Engineer: The target is a HigA2-like helix-turn-helix domain-containing protein.

Target sequence: MIIEESTGNVYDDIHSNDADEMLIKAQLAAKIGDVIKRRRLTQVKVAELTGLPQPKVSAMLKGQFRGISESKMLECLAKLGRDVRIVVGPARPRSTPGHVALEING

Starting binder: EKKLKEFKKNKKFRNLVKRMKKVLERAIKKNKGKPEFKEKVEVLEFYLDNLENMDAEDLVEVIAVILKHLRSLMSFEDFEELLKALKKIKKFLQ

Folding the sequences together gives this model.
Amino acid sequence: MIIEESTGNVYDDIHSNDADEMLIKAQLAAKIGDVIKRRRLTQVKVAELTGLPQPKVSAMLKGQFRGISESKMLECLAKLGRDVRIVVGPARPRSTPGHVALEING
Amino acid sequence: EKKLKEFKKNKKFRNLVKRMKKVLERAIKKNKGKPEFKEKVEVLEFYLDNLENMDAEDLVEVIAVILKHLRSLMSFEDFEELLKALKKIKKFLQ
């Protein structure tokens, strides 16, 4: 019997903390890809420069982030010649929780 | 996992990905060249370039990111299209 299913899980997916993490990884992967393209690097050369195995480089650049950490992706940017600076902003009013976001300026 | 691979070969999956690509293309076209949206457009472009290489679980994550963080770049109609896509994917995964 096919019962029309509710859309109850849609809101869970939208408000997931995993979505916040995945946005940051997507931003990092997009920037890493841009750097690779502008430097005309092959994935073999990228693996050499970053120390990541070539299959992991390929997966990362295709949006398959579940096997790579944000810190490793930041290391990749650094090894590809980009400065990474982490800035902690001022306290928010009324002691509300802050937000973690990535800002890319180059 | 076997079910996910058969889903990717399915005509419905290919049509769903095609529709998602059109939504992303419209959002990119509308917002490209606007400096305030540069980073968000770049994320959309990254997703567009890789959408056909994604499995169903990847697509759920992509849609969730878009709906949570990138909604301002798309029309109400396209937002509803993504909600329909998410519903279909989650139904398949059950």
């Amino acid at each position: 019997m096919i019962i029309e299913e509710s859309t109850g899980n849609v809101y869970d997916d939208i408000h997931s903390n995993d979505a916040d993490e995945m946005l940051i990884k997507a931003q990092l992967a997009a920037k890493i890809g841009d750097v690779i393209k502008r430097r005309r690097l092959t994935q073999v050369k990228v693996a050499e420069l970053t120390g990541l195995p070539q299959p992991k480089v390929s997966a990362m650049l295709k949006g398959q982030f579940r096997g790579i950490s944000e810190s490793k992706m930041l290391e990749c940017l650094a090894k590809l010649g980009r400065d990474v600076r982490i800035v902690v902003g001022p306290a928010r009013p009324r002691s509300t929780p802050g937000h973690v976001a990535l800002e890319i300026n180059g | 996992e076997k079910k996910l691979k058969e889903f990717k070969k399915n005509k419905k999956f290919r049509n769903l990905v095609k529709r998602m690509k059109k939504v992303l293309e419209r959002a990119i076209k509308k917002n490209k060249g606007k400096p305030e949206f540069k980073e968000k457009v770049e994320v959309l472009e990254f997703y567009l370039d890789n959408l056909e290489n994604m499995d169903a679980e990847d697509l759920v994550e992509v849609i969730a990111v878009i709906l949570k963080h990138l909604r301002s770049l798309m029309s109400f109609e396209d937002f509803e299209e993504l909600l329909k896509a998410l519903k279909k994917i989650k139904k398949f995964l059950q």

Analyst: Every structure and effect on binding here is computed rather than measured.

Engineer: What happens with binder swaps V43I and V65M? V43 rests against target L23 and Q27, and V65 against target A19, M22 and L23.

Analyst: The modelled interface deteriorates, and the binder cannot be placed reliably. Larger side chains may crowd target L23, but either swap could be responsible.

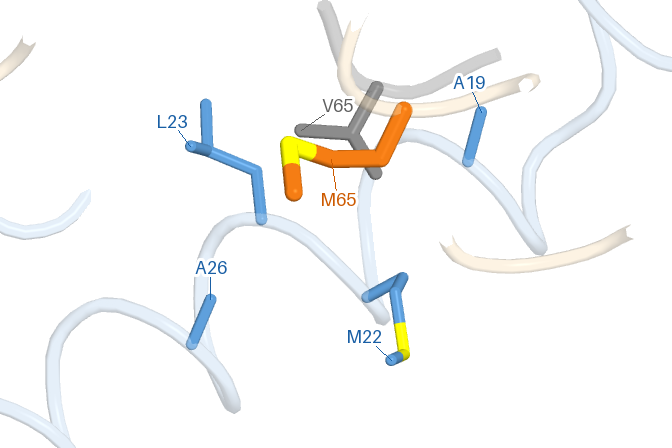
Binder V65M near target A19, M22, L23 and A26, with the old side chain gray, the new one orange and target residues blue. In every panel, a dashed line is a polar contact in that particular model; the text goes by what most predictions agree on, which may be fewer bonds.

Engineer: And F46T? In binder helix 3, F46 contacts target A29, A30, L61, G63 and F65.

Analyst: That is expected to reduce affinity greatly. No dependable binding pose emerges. Threonine is probably too small and polar to cover this largely hydrophobic patch.

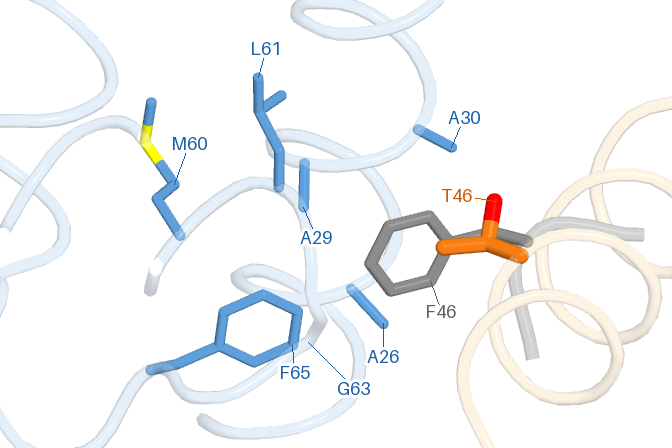
Binder F46T near target A29, A30, L61, G63 and F65.

Engineer: Suppose that patch gets leucine, through F46L, together with Q94L at the binder's tip, which has no lasting target contact.

Analyst: The modelled interface deteriorates, leaving the pose uncertain. Hydrophobicity alone may not replace a broad aromatic ring, although Q94L could contribute too.

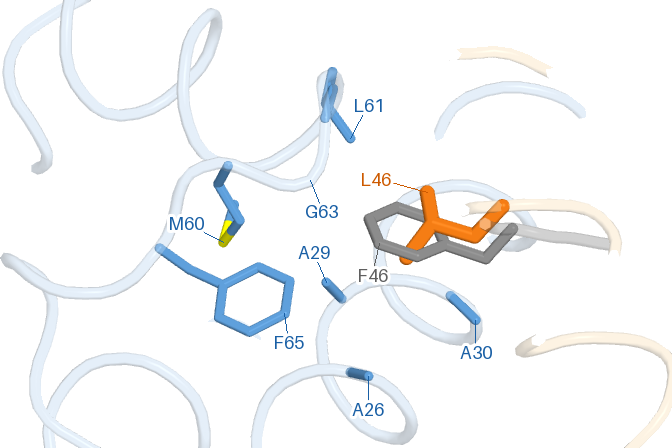
Binder F46L near target A29, A30, L61, G63 and F65.

Engineer: What about E61I in helix 4? Binder E61 touches target M22 and forms a salt bridge with target R66, but lies near the target's like-charged D18.

Analyst: Predicted affinity stays about level, so the starting binder remains the working design. Isoleucine lies against target M22 and R66. Relief from repulsion may offset the lost salt bridge.

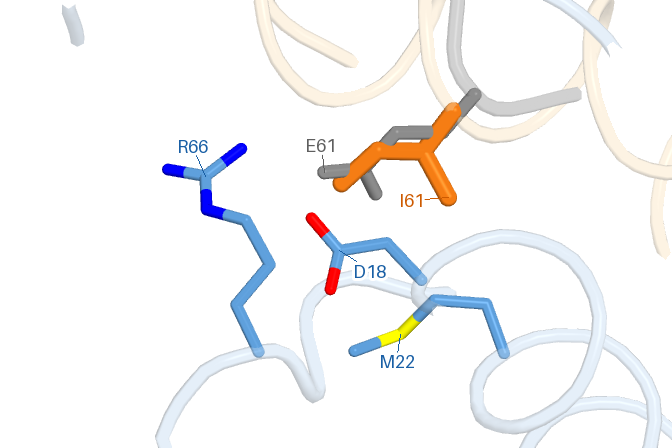
Binder E61I near target D18, M22 and R66.

Engineer: How does N53Y fare? Binder N53, in helix 3, only grazes target Q64.

Analyst: The modelled interface improves, and N53Y enters the working design. Tyrosine leans on target K62, and there is a backbone hydrogen bond to target Q64. The ring probably offers a useful surface for lysine's long hydrocarbon stem.

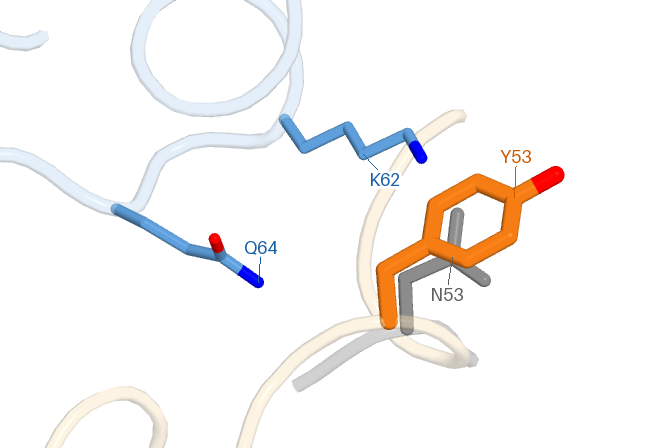
Binder N53Y near target K62 and Q64.

Engineer: What do E57W and L86V do on top of that? Binder E57 forms a salt bridge with target R66, while L86, in helix 5, touches target V10.

Analyst: Expected affinity is much the same, and neither is kept. Tryptophan just brushes target R66, and valine makes no consistent contact. Binder F46 gains target A26, but binder V43 and L67 lose target Q27 and I14 respectively, and binder E39 loses its hydrogen bond to the target's I104 backbone. The contacts don't explain why these losses cost so little.

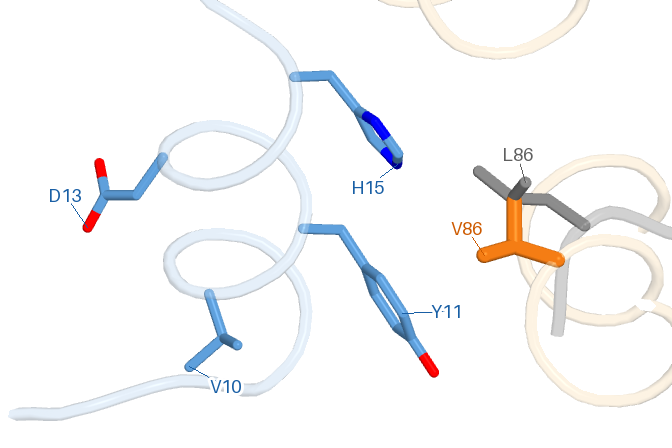
Binder L86V near target V10, Y11, D13 and H15.

Engineer: Consider N50M, E57D and K87Y. Binder N50 hydrogen-bonds to the target's L61 backbone and touches its K62. Binder E57 pairs with target R66, and binder K87 skims target S6 and V10.

Analyst: The modelled interface deteriorates sharply, with no trustworthy pose. Methionine cannot donate asparagine's side-chain hydrogen bond, a plausible cause that this variant doesn't isolate.

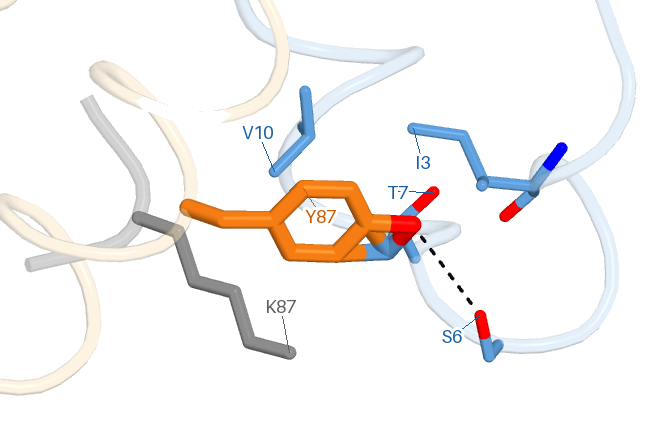
Binder K87Y near target I3, S6, T7 and V10.

Engineer: And Y53H, A64I and V65F? Binder Y53 engages target K62 and Q64. In binder helix 4, A64 lightly touches target D13, I14 and A19, while V65 sits against target A19, M22 and L23.

Analyst: Together they are expected to reduce affinity greatly, and the binder's placement becomes unclear. Added bulk may hold helix 4 off the target, though losing the tyrosine could also matter.

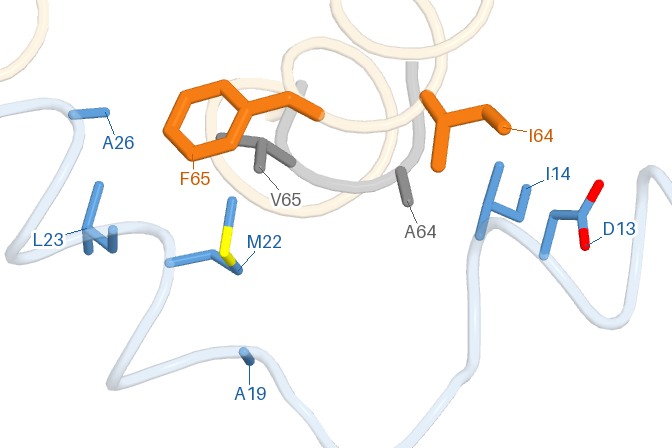
Binder V65F and A64I near target D13, I14, A19, M22 and L23.

Engineer: What comes of E42K, E57R and V62A? Binder E42 grazes target A30, binder E57 has its salt bridge to target R66, and binder V62 has no regular target contact.

Analyst: This variant is expected to enhance affinity, and all three swaps join the working design. Binder R57 lies against target R66, while binder K42 and A62 make no sustained contact. Binder E39 loses its bond to the target's I104 backbone. These contacts don't explain the gain, and no single swap can be credited.

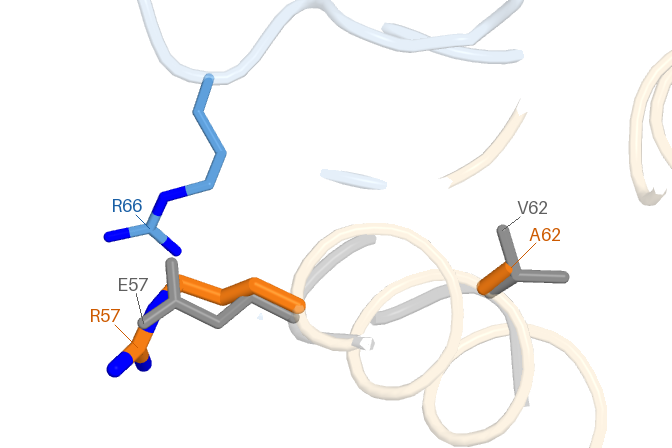
Binder E57R and V62A, shown with target R66.

Engineer: How about E1S with E61T? Binder E1 has no stable target contact. Binder E61 touches target M22 and R66, forming a salt bridge with the latter.

Analyst: The modelled interface improves, so both are carried forward. Threonine keeps the contact with target M22 and hydrogen-bonds to target R66. Combining a methyl and a hydroxyl may suit this mixed surface better than isoleucine did, but E1S could share the credit.

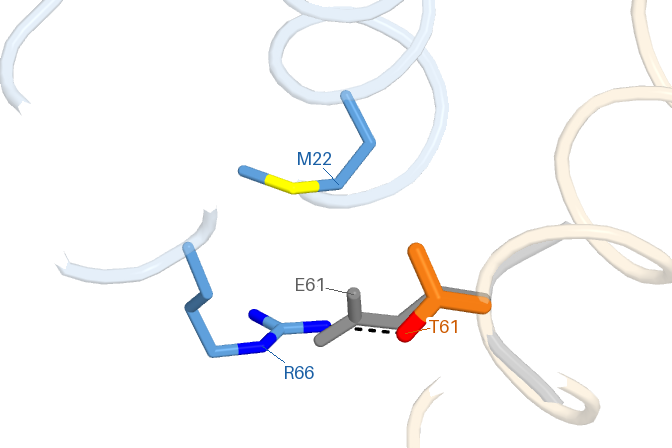
Binder E61T near target M22 and R66.

Engineer: What does M20T do? Binder M20, in helix 2, makes no persistent contact with the target.

Analyst: It is expected to reduce affinity. Threonine makes none either, but binder T61 loses its hydrogen bond to target R66, which gains a salt bridge with binder D58. Perhaps methionine supports the binder's fold and so affects the interface indirectly.

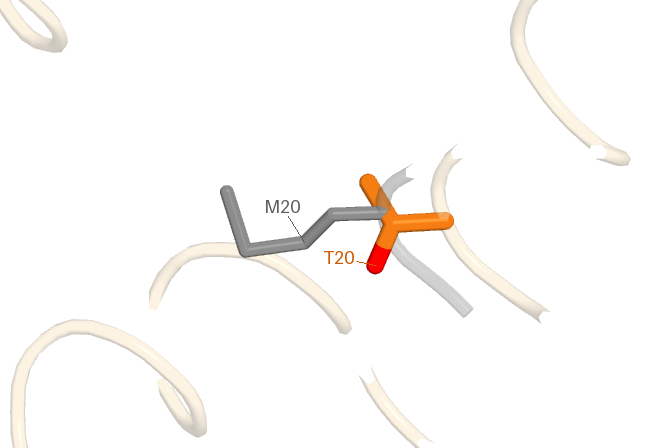
Binder M20T, with the old binder overlaid on the new pose.

Engineer: And N50E alone? Binder N50 bonds to the backbone of target L61 and rests on target K62.

Analyst: The modelled interface deteriorates severely. Glutamate still touches target K62, but the hydrogen bond is gone, and binder Y53 loses its contact with that lysine. Binder L86 gains target I14. The site probably needs a donor for a backbone carbonyl, which neither glutamate nor the earlier methionine supplies.

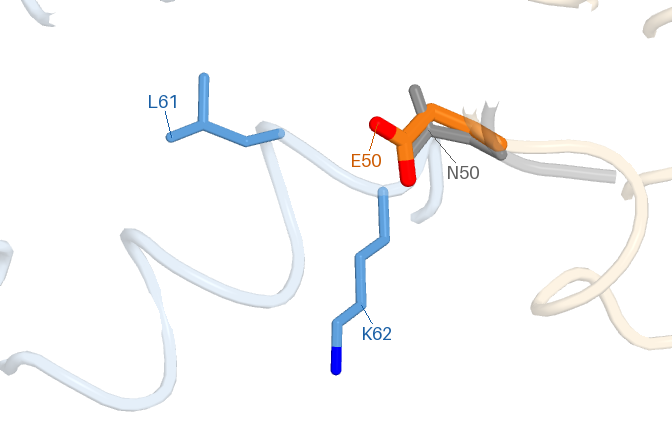
Binder N50E near target L61 and K62.

Engineer: What about S75T, at a binder loop position without consistent target contact?

Analyst: Predicted affinity is essentially unchanged, and serine stays. Threonine doesn't engage the target either. Binder L83 loses contact with target V10, apparently at little cost.

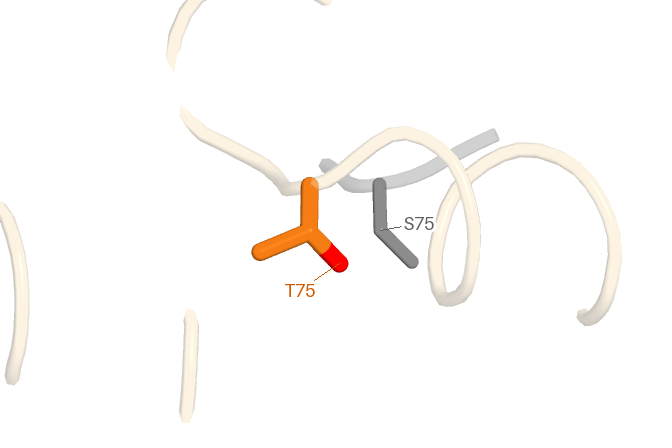
Binder S75T, with no target residue close enough to draw.

Engineer: Take Y47K with H69N. Binder Y47 covers target A26, while binder H69 hydrogen-bonds to target D20 and touches target L23.

Analyst: The pair is expected to reduce affinity substantially, and no reliable pose remains. Lysine may put charge on a nonpolar spot, and asparagine may fall short of target D20. Their effects can't be separated.

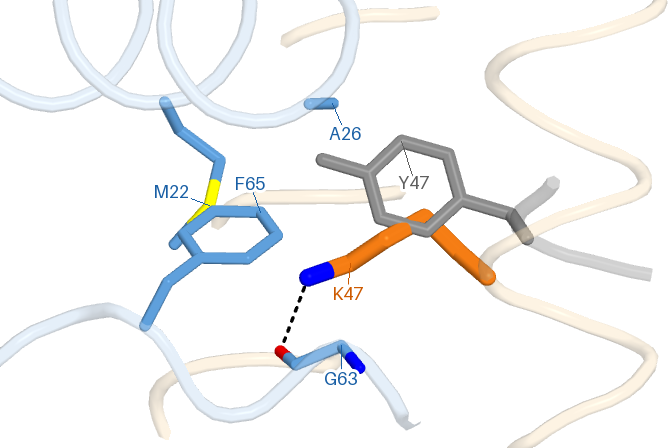
Binder Y47K near target M22, A26, G63 and F65.

Engineer: How do K2P and K3E in binder helix 1 fare with S72K in helix 4? None of the old residues regularly touches the target.

Analyst: The modelled interface holds level, and the swaps aren't adopted. The new residues also lack lasting contacts, which probably explains the tolerance.

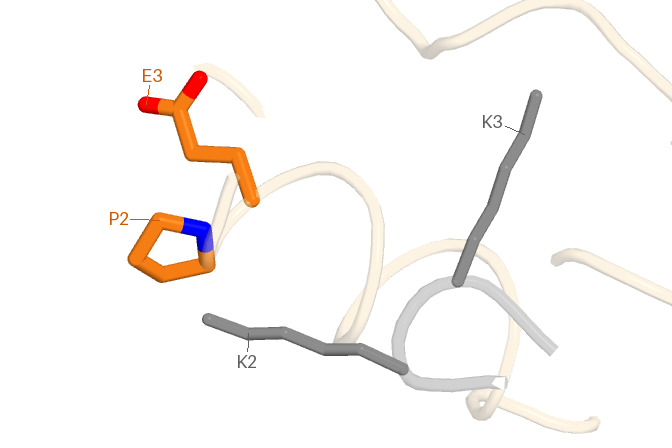
Binder K3E and K2P, with the old binder overlaid on the new pose.

Engineer: And V65F with K87R? Binder V65 nestles against target A19, M22 and L23, and binder K87 now touches target V10.

Analyst: Here the modelled interface deteriorates greatly, with no convincing placement. Every variant that enlarges binder V65 fares worse, suggesting a tight space, though each carries other swaps.

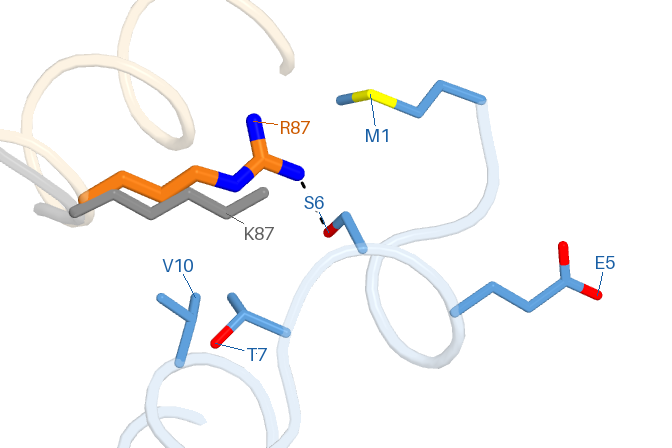
Binder K87R near target E5, S6, T7 and V10.

Engineer: What about K2P by itself, where the binder's lysine has no stable target contact?

Analyst: Expected affinity hardly moves, and the swap isn't kept. Proline also stays clear of the target. It often disrupts helices, but is probably tolerated this near the start of one.

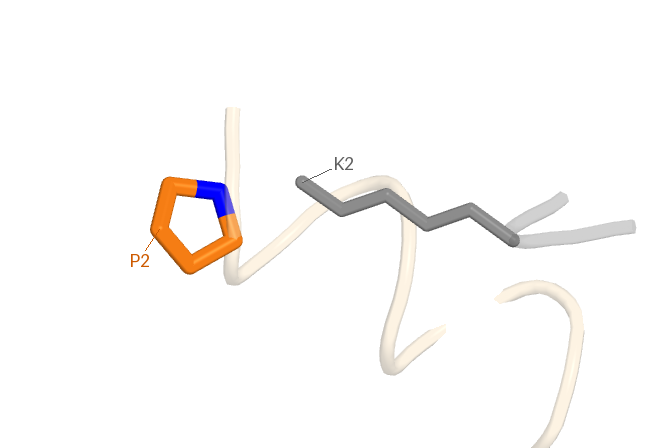
Binder K2P, with the old binder overlaid on the new pose.

Engineer: And V60S? Binder V60 is in helix 4, without sustained target contact.

Analyst: The modelled interface is about the same, so valine stays. Serine makes no lasting contact either, suggesting that this position contributes little to recognition.

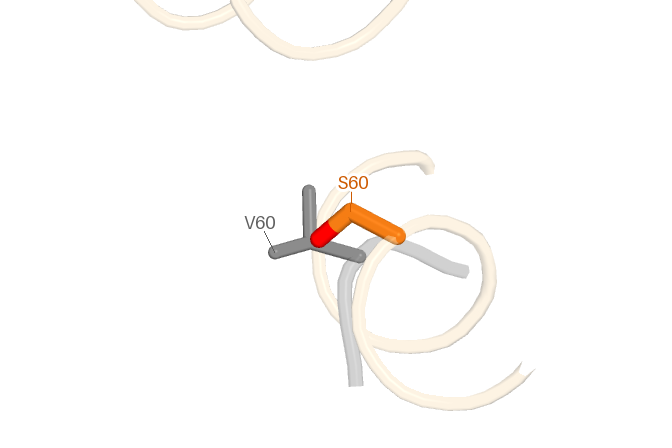
Binder V60S, with no target residue close enough to draw.

Engineer: Which design comes out best overall?

Analyst: The working design carrying E1S, E42K, N53Y, E57R, E61T and V62A. Its modelled interface improves greatly on the start and is predicted with confidence.

Final binder: SKKLKEFKKNKKFRNLVKRMKKVLERAIKKNKGKPEFKEKVKVLEFYLDNLEYMDARDLVTAIAVILKHLRSLMSFEDFEELLKALKKIKKFLQ

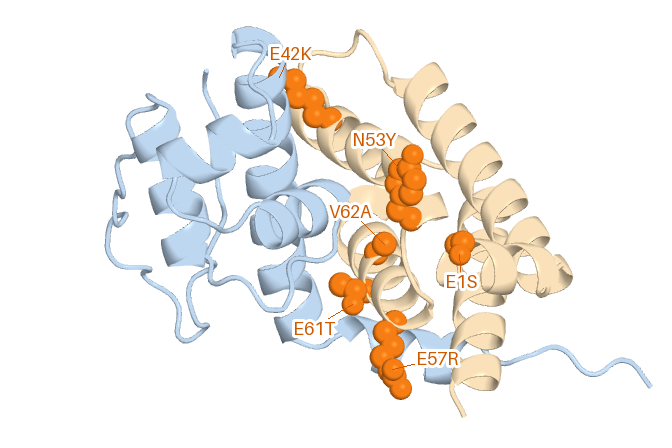
The final complex, with the target pale blue, the binder pale orange and side chains that differ from the start as orange spheres.

Engineer: So what does this target want from a binder?

Analyst: The predictions favor an interface carried mainly by binder helices 3 and 4. On helix 3, they favor aromatic rings: F46 on the hydrophobic patch around target L61 and F65, Y47 on target A26, and Y53 on target K62. Alongside these, binder N50 supplies a neutral donor to the target's L61 backbone.

They also favor compact hydrophobic residues at binder V43 and V65, against target L23, and a small hydroxyl-bearing side chain at binder T61, by target M22 and R66. Binder K68 and H69 offer target D20 a positive charge and a hydrogen bond, and binder K90 pairs with target D13. Binder L67 covers target I14, while helix 5 meets target V10, where individual contacts seem more forgiving.

The predictions argue against shrinking binder F46 or removing the donor at N50. Less certainly, because those swaps come in combinations, they discourage enlarging V65 or replacing Y47 and H69 together. Many binder positions outside the interface tolerate change, but M20T shows that a residue need not touch the target to matter for predicted affinity.